Design review of a minibinder against a putative amidase domain-containing protein from Negativicutes

Target sequence: MAIVLNRQKAVEYAQKYWDEESGNYNKLFPHFDGNDCTNFVSQCWNYAGIPRNPNWNVSFVPGATTKSWTIVDDFAEYMTNTSSADTEDGLSIAVMKWDSNEVTIGDIIQFYSESEEHDGWYHSVIISKIDPVYGICYAAHTKHHLQRPLSDVYPNGGVTEVRFICPRYDE

Starting binder sequence: QIDFNLPQIREQVRNAIDAIEPKTPEGFAQLEELRAELRLGIAKVSDPEIRQAFEKFLAEVEEMMRLAA

Co-folded model of the target and the binder:
Amino acid sequence: MAIVLNRQKAVEYAQKYWDEESGNYNKLFPHFDGNDCTNFVSQCWNYAGIPRNPNWNVSFVPGATTKSWTIVDDFAEYMTNTSSADTEDGLSIAVMKWDSNEVTIGDIIQFYSESEEHDGWYHSVIISKIDPVYGICYAAHTKHHLQRPLSDVYPNGGVTEVRFICPRYDE
Amino acid sequence: QIDFNLPQIREQVRNAIDAIEPKTPEGFAQLEELRAELRLGIAKVSDPEIRQAFEKFLAEVEEMMRLAA
Repeated sequence: MAIVLNRQKAVEYAQKYWDEESGNYNKLFPHFDGNDCTNFVSQCWNYAGIPRNPNWNVSFVPGATTKSWTIVDDFAEYMTNTSSADTEDGLSIAVMKWDSNEVTIGDIIQFYSESEEHDGWYHSVIISKIDPVYGICYAAHTKHHLQRPLSDVYPNGGVTEVRFICPRYDE
Repeated sequence: QIDFNLPQIREQVRNAIDAIEPKTPEGFAQLEELRAELRLGIAKVSDPEIRQAFEKFLAEVEEMMRLAA
């Protein structure tokens, strides 16, 4: 069972639903006020072809949401661990990358900080554009953005490390 | 990382149901998905007050599907 990310669909979803502050988030999914970043990128990837299952799912019913859907480290572990998903080739859905030259739209960025406000991997965002002038730009919830340059926050804006979660198979 | 808040959850479920247009192919598919997710979630709930609240939503979704079929 090949799991393939449609990169354009991921970006289309982000473009439609990025503005959570205006109430313009997808009402058919739970919204976690104040802590919605990983939920948002999970929705983007689900819309783009990554299937929900008992190990990666979100629910309005309390206790039925998986950590892998909403929690930064658990999302990364689920997507990059070869034992997490039932894939045709036994390989992980995604591959962790550390080089910004290997990424493009639809890839997930996770932010690391050693600040008083954040300790560790604390945020998930989705690459929404590779701009000729500003480089990598991302969409996010908590805080809402459509196309914020990564260079605004990394490496000199409070984010001291990034990692990229990139689909193994794309279209 | 998500705090449990039944009144807020009830409001969100109401908003989800109200956003669905049941007599369109897309809306009916959304109802099918919501029904499936409610069923799966209810099966995991041990608190009877919470279960009852979501069983009422499930019954509403099922009735909407019946009327739209």

All structures and binding outcomes here were predicted by computation, and none was measured.

The first design replaced binder Gln12→Tyr in helix 1. The glutamine had rested against target His31 and Phe60 and hydrogen-bonded to the His31 backbone. The replacement was expected to improve binding greatly, and it became the running best. Tyrosine lay across target Leu28, Phe29, Pro30 and Phe60 and bonded to the Leu28 backbone. In the binder's N-terminal loop, Asp3 gained contact with target Pro62 and a hydrogen bond to the Gly63 backbone, while Phe4 moved from target Pro62 to Pro30. The gain may have come from this resettling as much as from the ring itself.

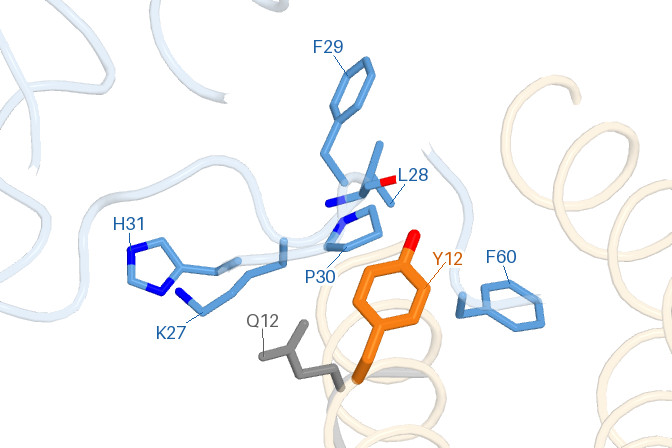
Binder Gln12→Tyr beside target Leu28, Pro30, His31 and Phe60, with the old side chain gray, the new one orange and target residues blue. Dashes in these pictures mark polar contacts in a single prediction; the description keeps to bonds found in a majority of the models.

The next design combined Asp3→Leu and Phe4→Asp. Asp3 had held target Pro62 and Gly63, and Phe4 had lain against target Pro30, Phe32 and Phe60. With both replacements, predicted affinity fell sharply, so the running best stood. Leu3 reached target Pro30 and Phe60 but lacked the backbone bond, and Asp4 made no lasting contact. A carboxylate is a poor partner for nonpolar rings, though either replacement could have caused the loss.

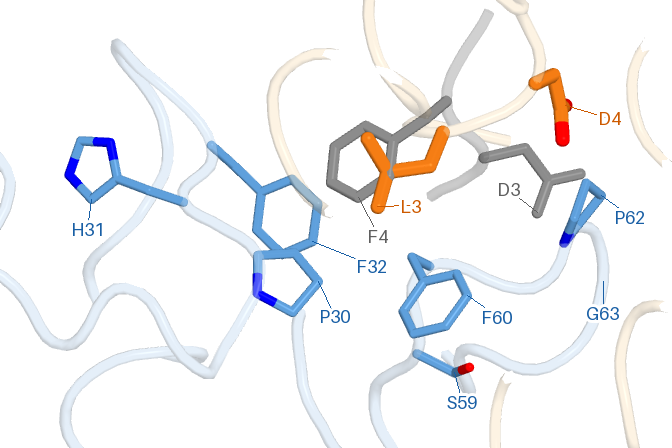
Binder Asp3→Leu and Phe4→Asp near target Pro30, Phe32, Phe60, Pro62 and Gly63.

Phe4→Leu was then paired with Ile50→Lys in helix 3. Phe4 had covered the same three target rings, while Ile50 had no steady contact. The predicted outcome was a gain of affinity, and both replacements entered the running best. Leu4 kept target Pro30 and Phe60, and Lys50 only grazed target Pro62. Position 4 evidently did not need an aromatic side chain, but the contacts did not explain the gain or show which replacement supplied it.

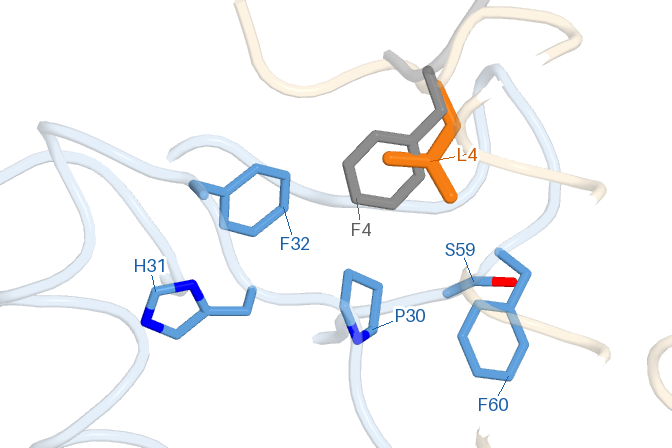
Binder Phe4→Leu beside target Pro30, Phe32 and Phe60.

Ala16→Val enlarged a helix 1 residue that had sat against target Leu28 and Phe60. It was expected to weaken binding and was not kept. Valine touched only Leu28, and binder Ile20 and Gln30 both lost their hold on that same target residue. The branched side chain probably took up too much room where the surfaces met closely.

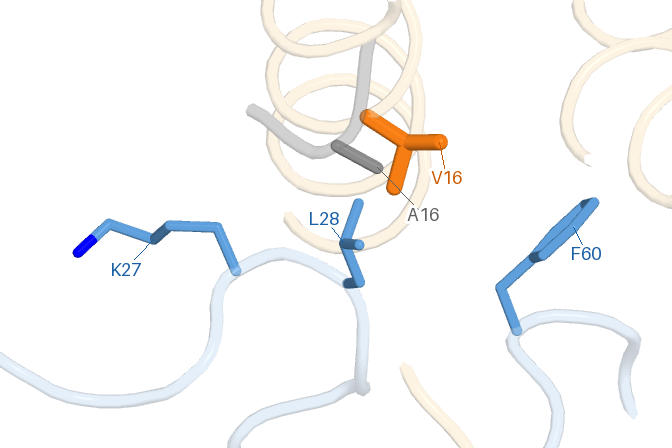
Binder Ala16→Val near target Lys27, Leu28 and Phe60.

In helix 3, Lys50→Tyr came with Phe54→Val. Lys50 had brushed target Pro62, and Phe54 had packed against target Val61 and Pro62. With this pair, modelled affinity held about steady, and the running best was unchanged. Tyr50 settled onto Pro62, while Val54 scarcely reached target Phe60, a residue that binder Ile9 gained and Leu34 lost. The new ring may have made up for the one removed.

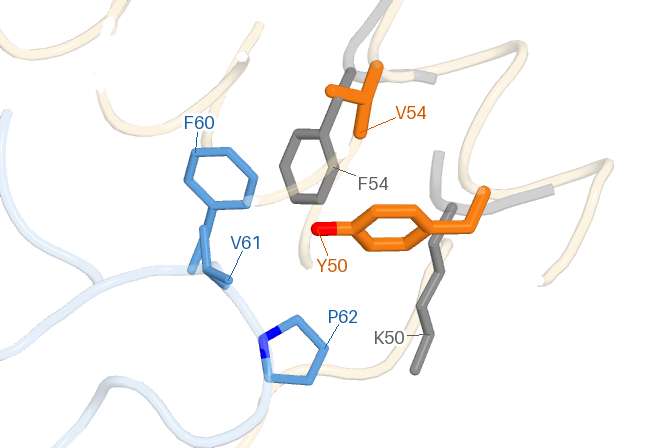
Binder Lys50→Tyr and Phe54→Val by target Phe60, Val61 and Pro62.

Another design carried Asp3→Glu and Asn15→Phe. Asp3 had contacted target Pro62 and the Gly63 backbone, and Asn15, in helix 1, had leaned on target Lys27. The prediction was a large loss of affinity, and the pair was dropped. The binder could not be placed on the target with confidence, so there were no reliable contacts to explain the result.

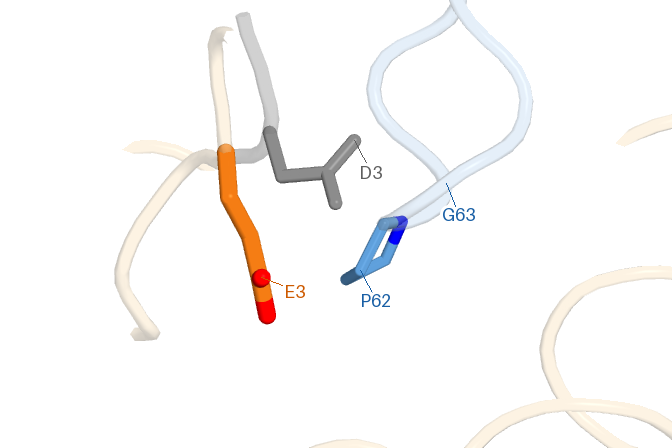
Binder Asp3→Glu with target Pro62 and Gly63.

Leu4→Arg changed the loop residue that had packed against target Pro30 and Phe60. It was expected to weaken binding greatly, and leucine stayed. Arginine left both partners and touched target Phe32 instead. Together with the earlier aspartate, this suggested that the patch favored a hydrophobic side chain over a charge of either sign.

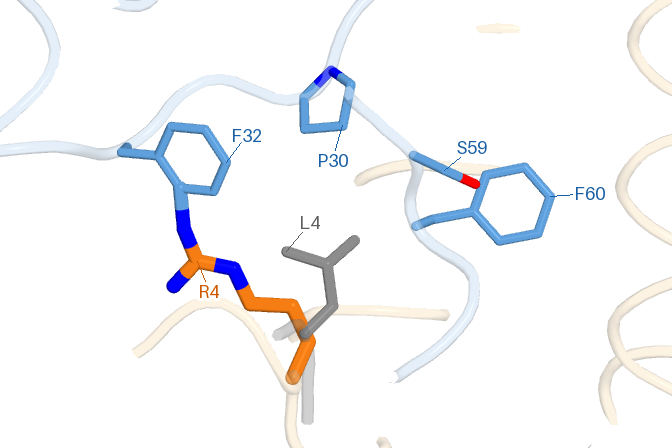
Binder Leu4→Arg near target Pro30, Phe32 and Phe60.

Tyr12→Glu came next. In the running best, the tyrosine had lain on target Pro30 and Phe60 and bonded to the His31 backbone. With glutamate there, predicted affinity stayed about level, and tyrosine was retained. Glu12 kept the backbone bond and packed against target His31 and Phe60. The ring therefore seemed dispensable in this background, perhaps because a slimmer side chain could supply both the bond and the Phe60 contact.

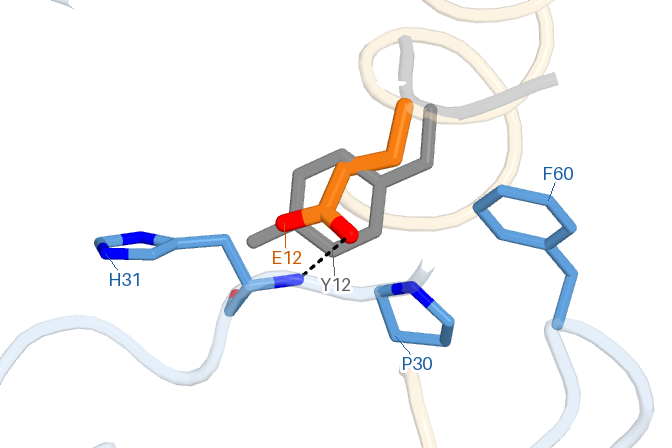
Binder Tyr12→Glu beside target Pro30, His31 and Phe60.

The following design joined Ile2→Phe with Tyr12→Gln. Ile2, in the N-terminal loop, had touched target Thr65 and Thr70, and Tyr12 had the contacts just described. The computed outcome was a gain of affinity, and this became the running best. Phe2 spread over target Phe32, Asn35, Thr70 and Ile71, while Gln12 kept the His31 backbone bond and the Phe60 contact. The phenyl ring, reaching new nonpolar partners, was the likelier source of the gain, since glutamine had earlier done worse than tyrosine, but Phe2 was never tested alone.

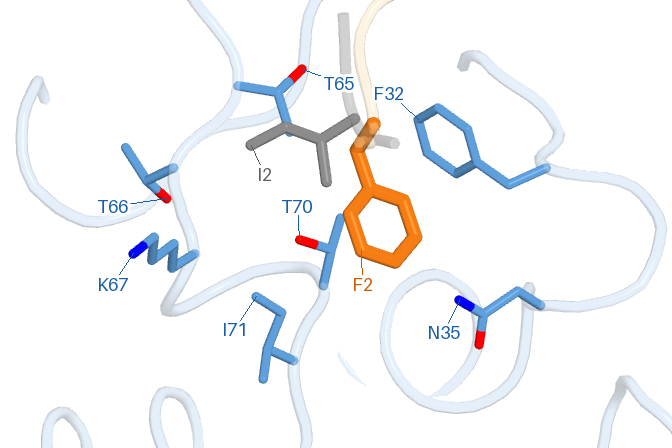
Binder Ile2→Phe among target Phe32, Asn35, Thr65, Thr70 and Ile71.

Val13→Gly in helix 1 was combined with Glu37→Asp in helix 2. Val13 had packed against target Phe60. Glu37 had lain along target Ser59 and Phe60, hydrogen-bonding to the serine and to the Phe60 backbone. The pair was expected to weaken binding and was set aside. Gly13 made no steady contact, Asp37 only skimmed target Arg52, Ser59 and Val61, and binder Asp3 lost its backbone bond. Binder Phe54 and Phe57 picked up target Phe60, apparently without making up for the shortened side chains. Glycine may also have loosened the helix.

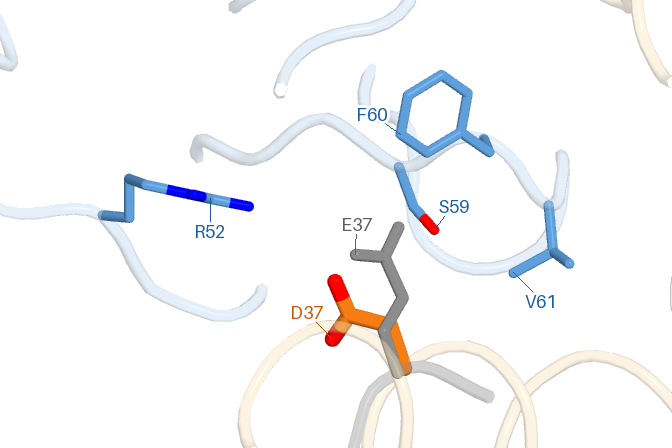
Binder Glu37→Asp near target Arg52, Ser59, Phe60 and Val61.

Glu37→Ser was next tried with Leu40→Val, also in helix 2. Glu37 had gripped target Ser59 and Phe60, whereas Leu40 had only brushed target Val61 and Ala64. With both changes, predicted affinity fell, and neither was kept. Ser37 made glancing contact with target Ser59 and Val61, Val40 had no regular partner, and binder Lys44 lost its contact and backbone bond with target Gly63. The smaller residues probably left helix 2 with too little hold on this target loop.

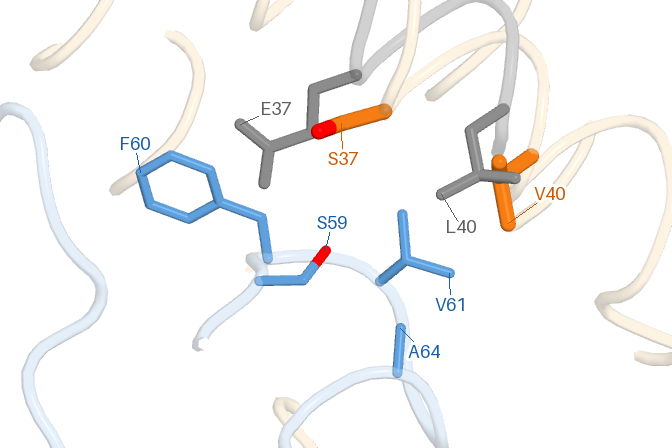
Binder Glu37→Ser and Leu40→Val along target Ser59, Phe60, Val61 and Ala64.

A further design carried Ile20→Leu and Leu34→Phe. Ile20, in the loop after helix 1, had touched target Leu28, and Leu34, in helix 2, had touched target Phe60. The predicted outcome was a large loss of affinity, leaving the running best in place. Both new residues kept their partners, but binder Leu4 and Ala16 lost Phe60, and Gln30 lost Leu28. A new salt bridge from binder Glu37 to target Arg52 did not offset this. The larger ring may have crowded the site around Phe60, though its effect could not be separated from that of Leu20.

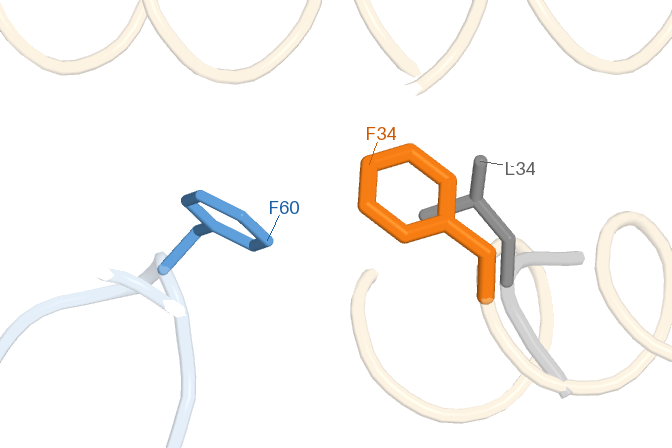
Binder Leu34→Phe against target Phe60.

Ala16→Arg was paired with Gly41→Ile in helix 2. Ala16 had fitted against target Leu28 and Phe60, and Gly41 had lain just within reach of target Val61. These replacements were expected to weaken binding greatly and were discarded. Arg16 added target Lys27 to its contacts and Ile41 packed against Val61, but the whole binder shifted, and its Phe2 left target Phe32, Asn35 and Thr70 for Pro62. Added bulk at one or both small positions probably forced the move, and arginine also brought a like charge near Lys27.

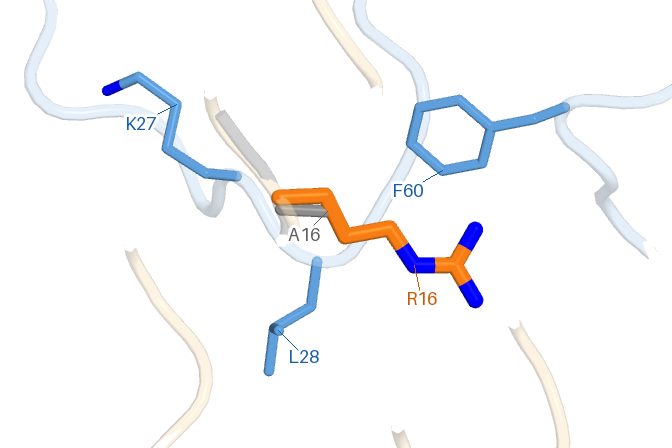
Binder Ala16→Arg near target Lys27, Leu28 and Phe60.

Asp3→Tyr was then combined with Gln12→His. Asp3 had held target Pro62 and the Gly63 backbone, and Gln12 had held target Phe60 and the His31 backbone. With this pair, modelled affinity fell, and the running best stood. His12 preserved both interactions and added target Pro30. Tyr3 stayed on Pro62 without bonding to Gly63, and binder Lys44 lost Gly63 too. The missing bonds pointed to position 3, although the pairing left that unproven.

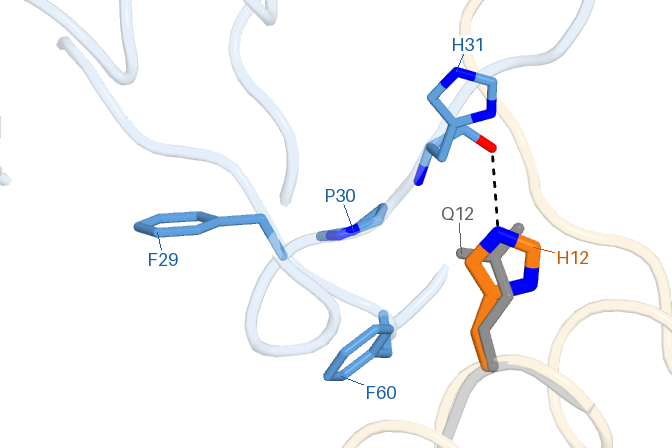
Binder Gln12→His beside target Phe29, Pro30, His31 and Phe60.

Asp3→Ser came with Leu40→Phe. Asp3 had tied the binder's loop to target Pro62 and Gly63, and Leu40 had lightly touched target Val61 and Ala64. The prediction was a large loss of affinity, and neither replacement was carried forward. Ser3 made no stable contact, while Phe40 reached target Pro54, Asn57 and Ala64. Binder Lys44 moved its backbone bond from target Gly63 to Ala64, Leu4 lost target Phe60, and Asn15 lost target Lys27. Removing the aspartate, wedging in a ring, or both may have unseated the binder.

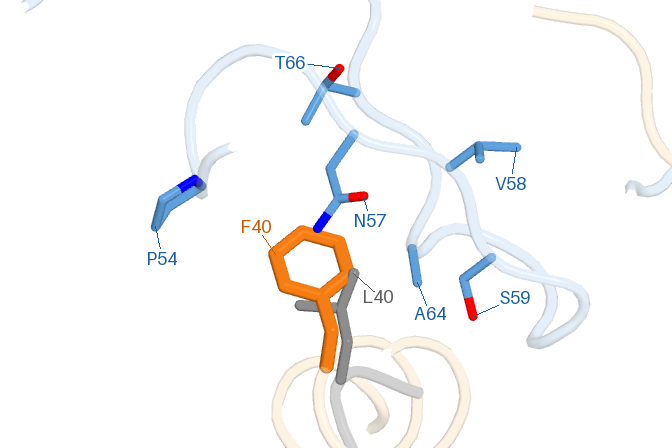
Binder Leu40→Phe near target Pro54, Asn57 and Ala64, with the old binder laid onto the new pose.

Asn15→Leu was tried with Glu37→Thr. Asn15 had rested on target Lys27, and Glu37 had packed against and bonded to target Ser59 and Phe60. The pair was expected to leave binding about as it was, and it was not adopted. Leu15 kept Lys27, and Thr37 kept Phe60 but made neither hydrogen bond. Binder Ala19 gained target Lys27, and Leu40 packed against target Val61. Those contacts may have compensated, or packing on Phe60, which aspartate and serine had both lacked, may have mattered more than the bonds.

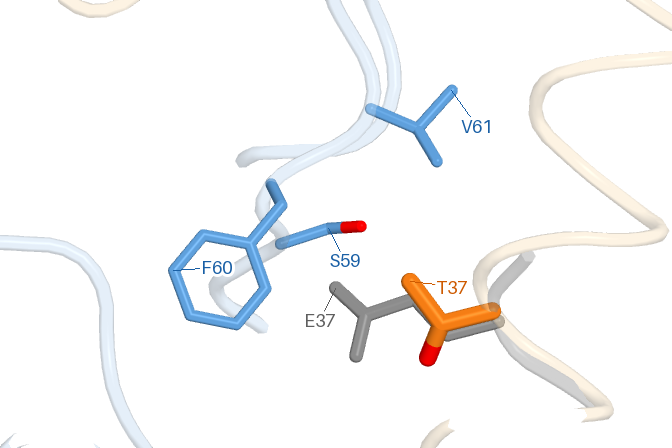
Binder Glu37→Thr beside target Ser59, Phe60 and Val61.

The best design overall was the one made by Ile2→Phe and Tyr12→Gln. It differed from the start by Ile2→Phe, Phe4→Leu and Ile50→Lys, with position 12 back at glutamine. It was predicted to bind far better than the starting binder, and its interface was modelled with confidence.

Final binder sequence: QFDLNLPQIREQVRNAIDAIEPKTPEGFAQLEELRAELRLGIAKVSDPEKRQAFEKFLAEVEEMMRLAA

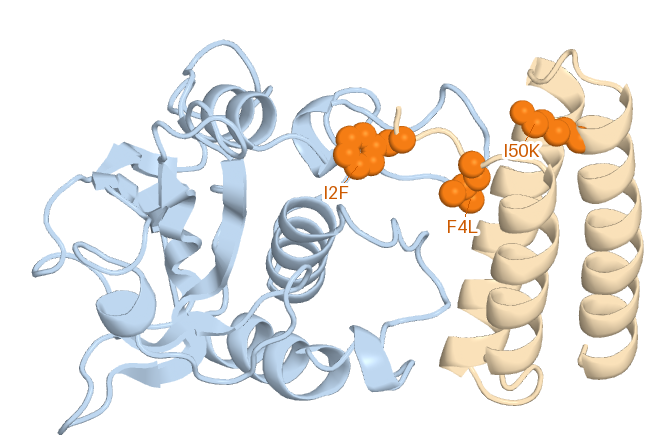
The whole final complex, with the target pale blue, the binder pale orange and the side chains that differ from the start as orange spheres.

The predictions favored a binder that enclosed target Phe60 with closely fitted nonpolar side chains, here Leu4, Val13, Ala16 and Leu34. Binder Ala16, Ile20 and Gln30 covered target Leu28, while Ile9 and Phe54 covered Pro62. In the N-terminal loop, they favored an aromatic residue at position 2 against target Phe32 and Ile71, aspartate at 3 bonding to the Gly63 backbone, and an uncharged hydrophobic residue at 4. Every design that replaced Asp3 was predicted to bind less well, though each carried a second change.

Binder position 12 accepted tyrosine, glutamate or glutamine, each able to touch target Phe60 and bond to the backbone nearby. Position 37 did best with a side chain that reached Phe60, as glutamate and threonine did, and the better designs of the later rounds kept Lys44 bonded to target Gly63. The predictions argued against charge at binder position 4 and bulk at 16 and, on the weaker evidence of paired replacements, against removing the side chain at 13 or enlarging those at 34, 40 and 41.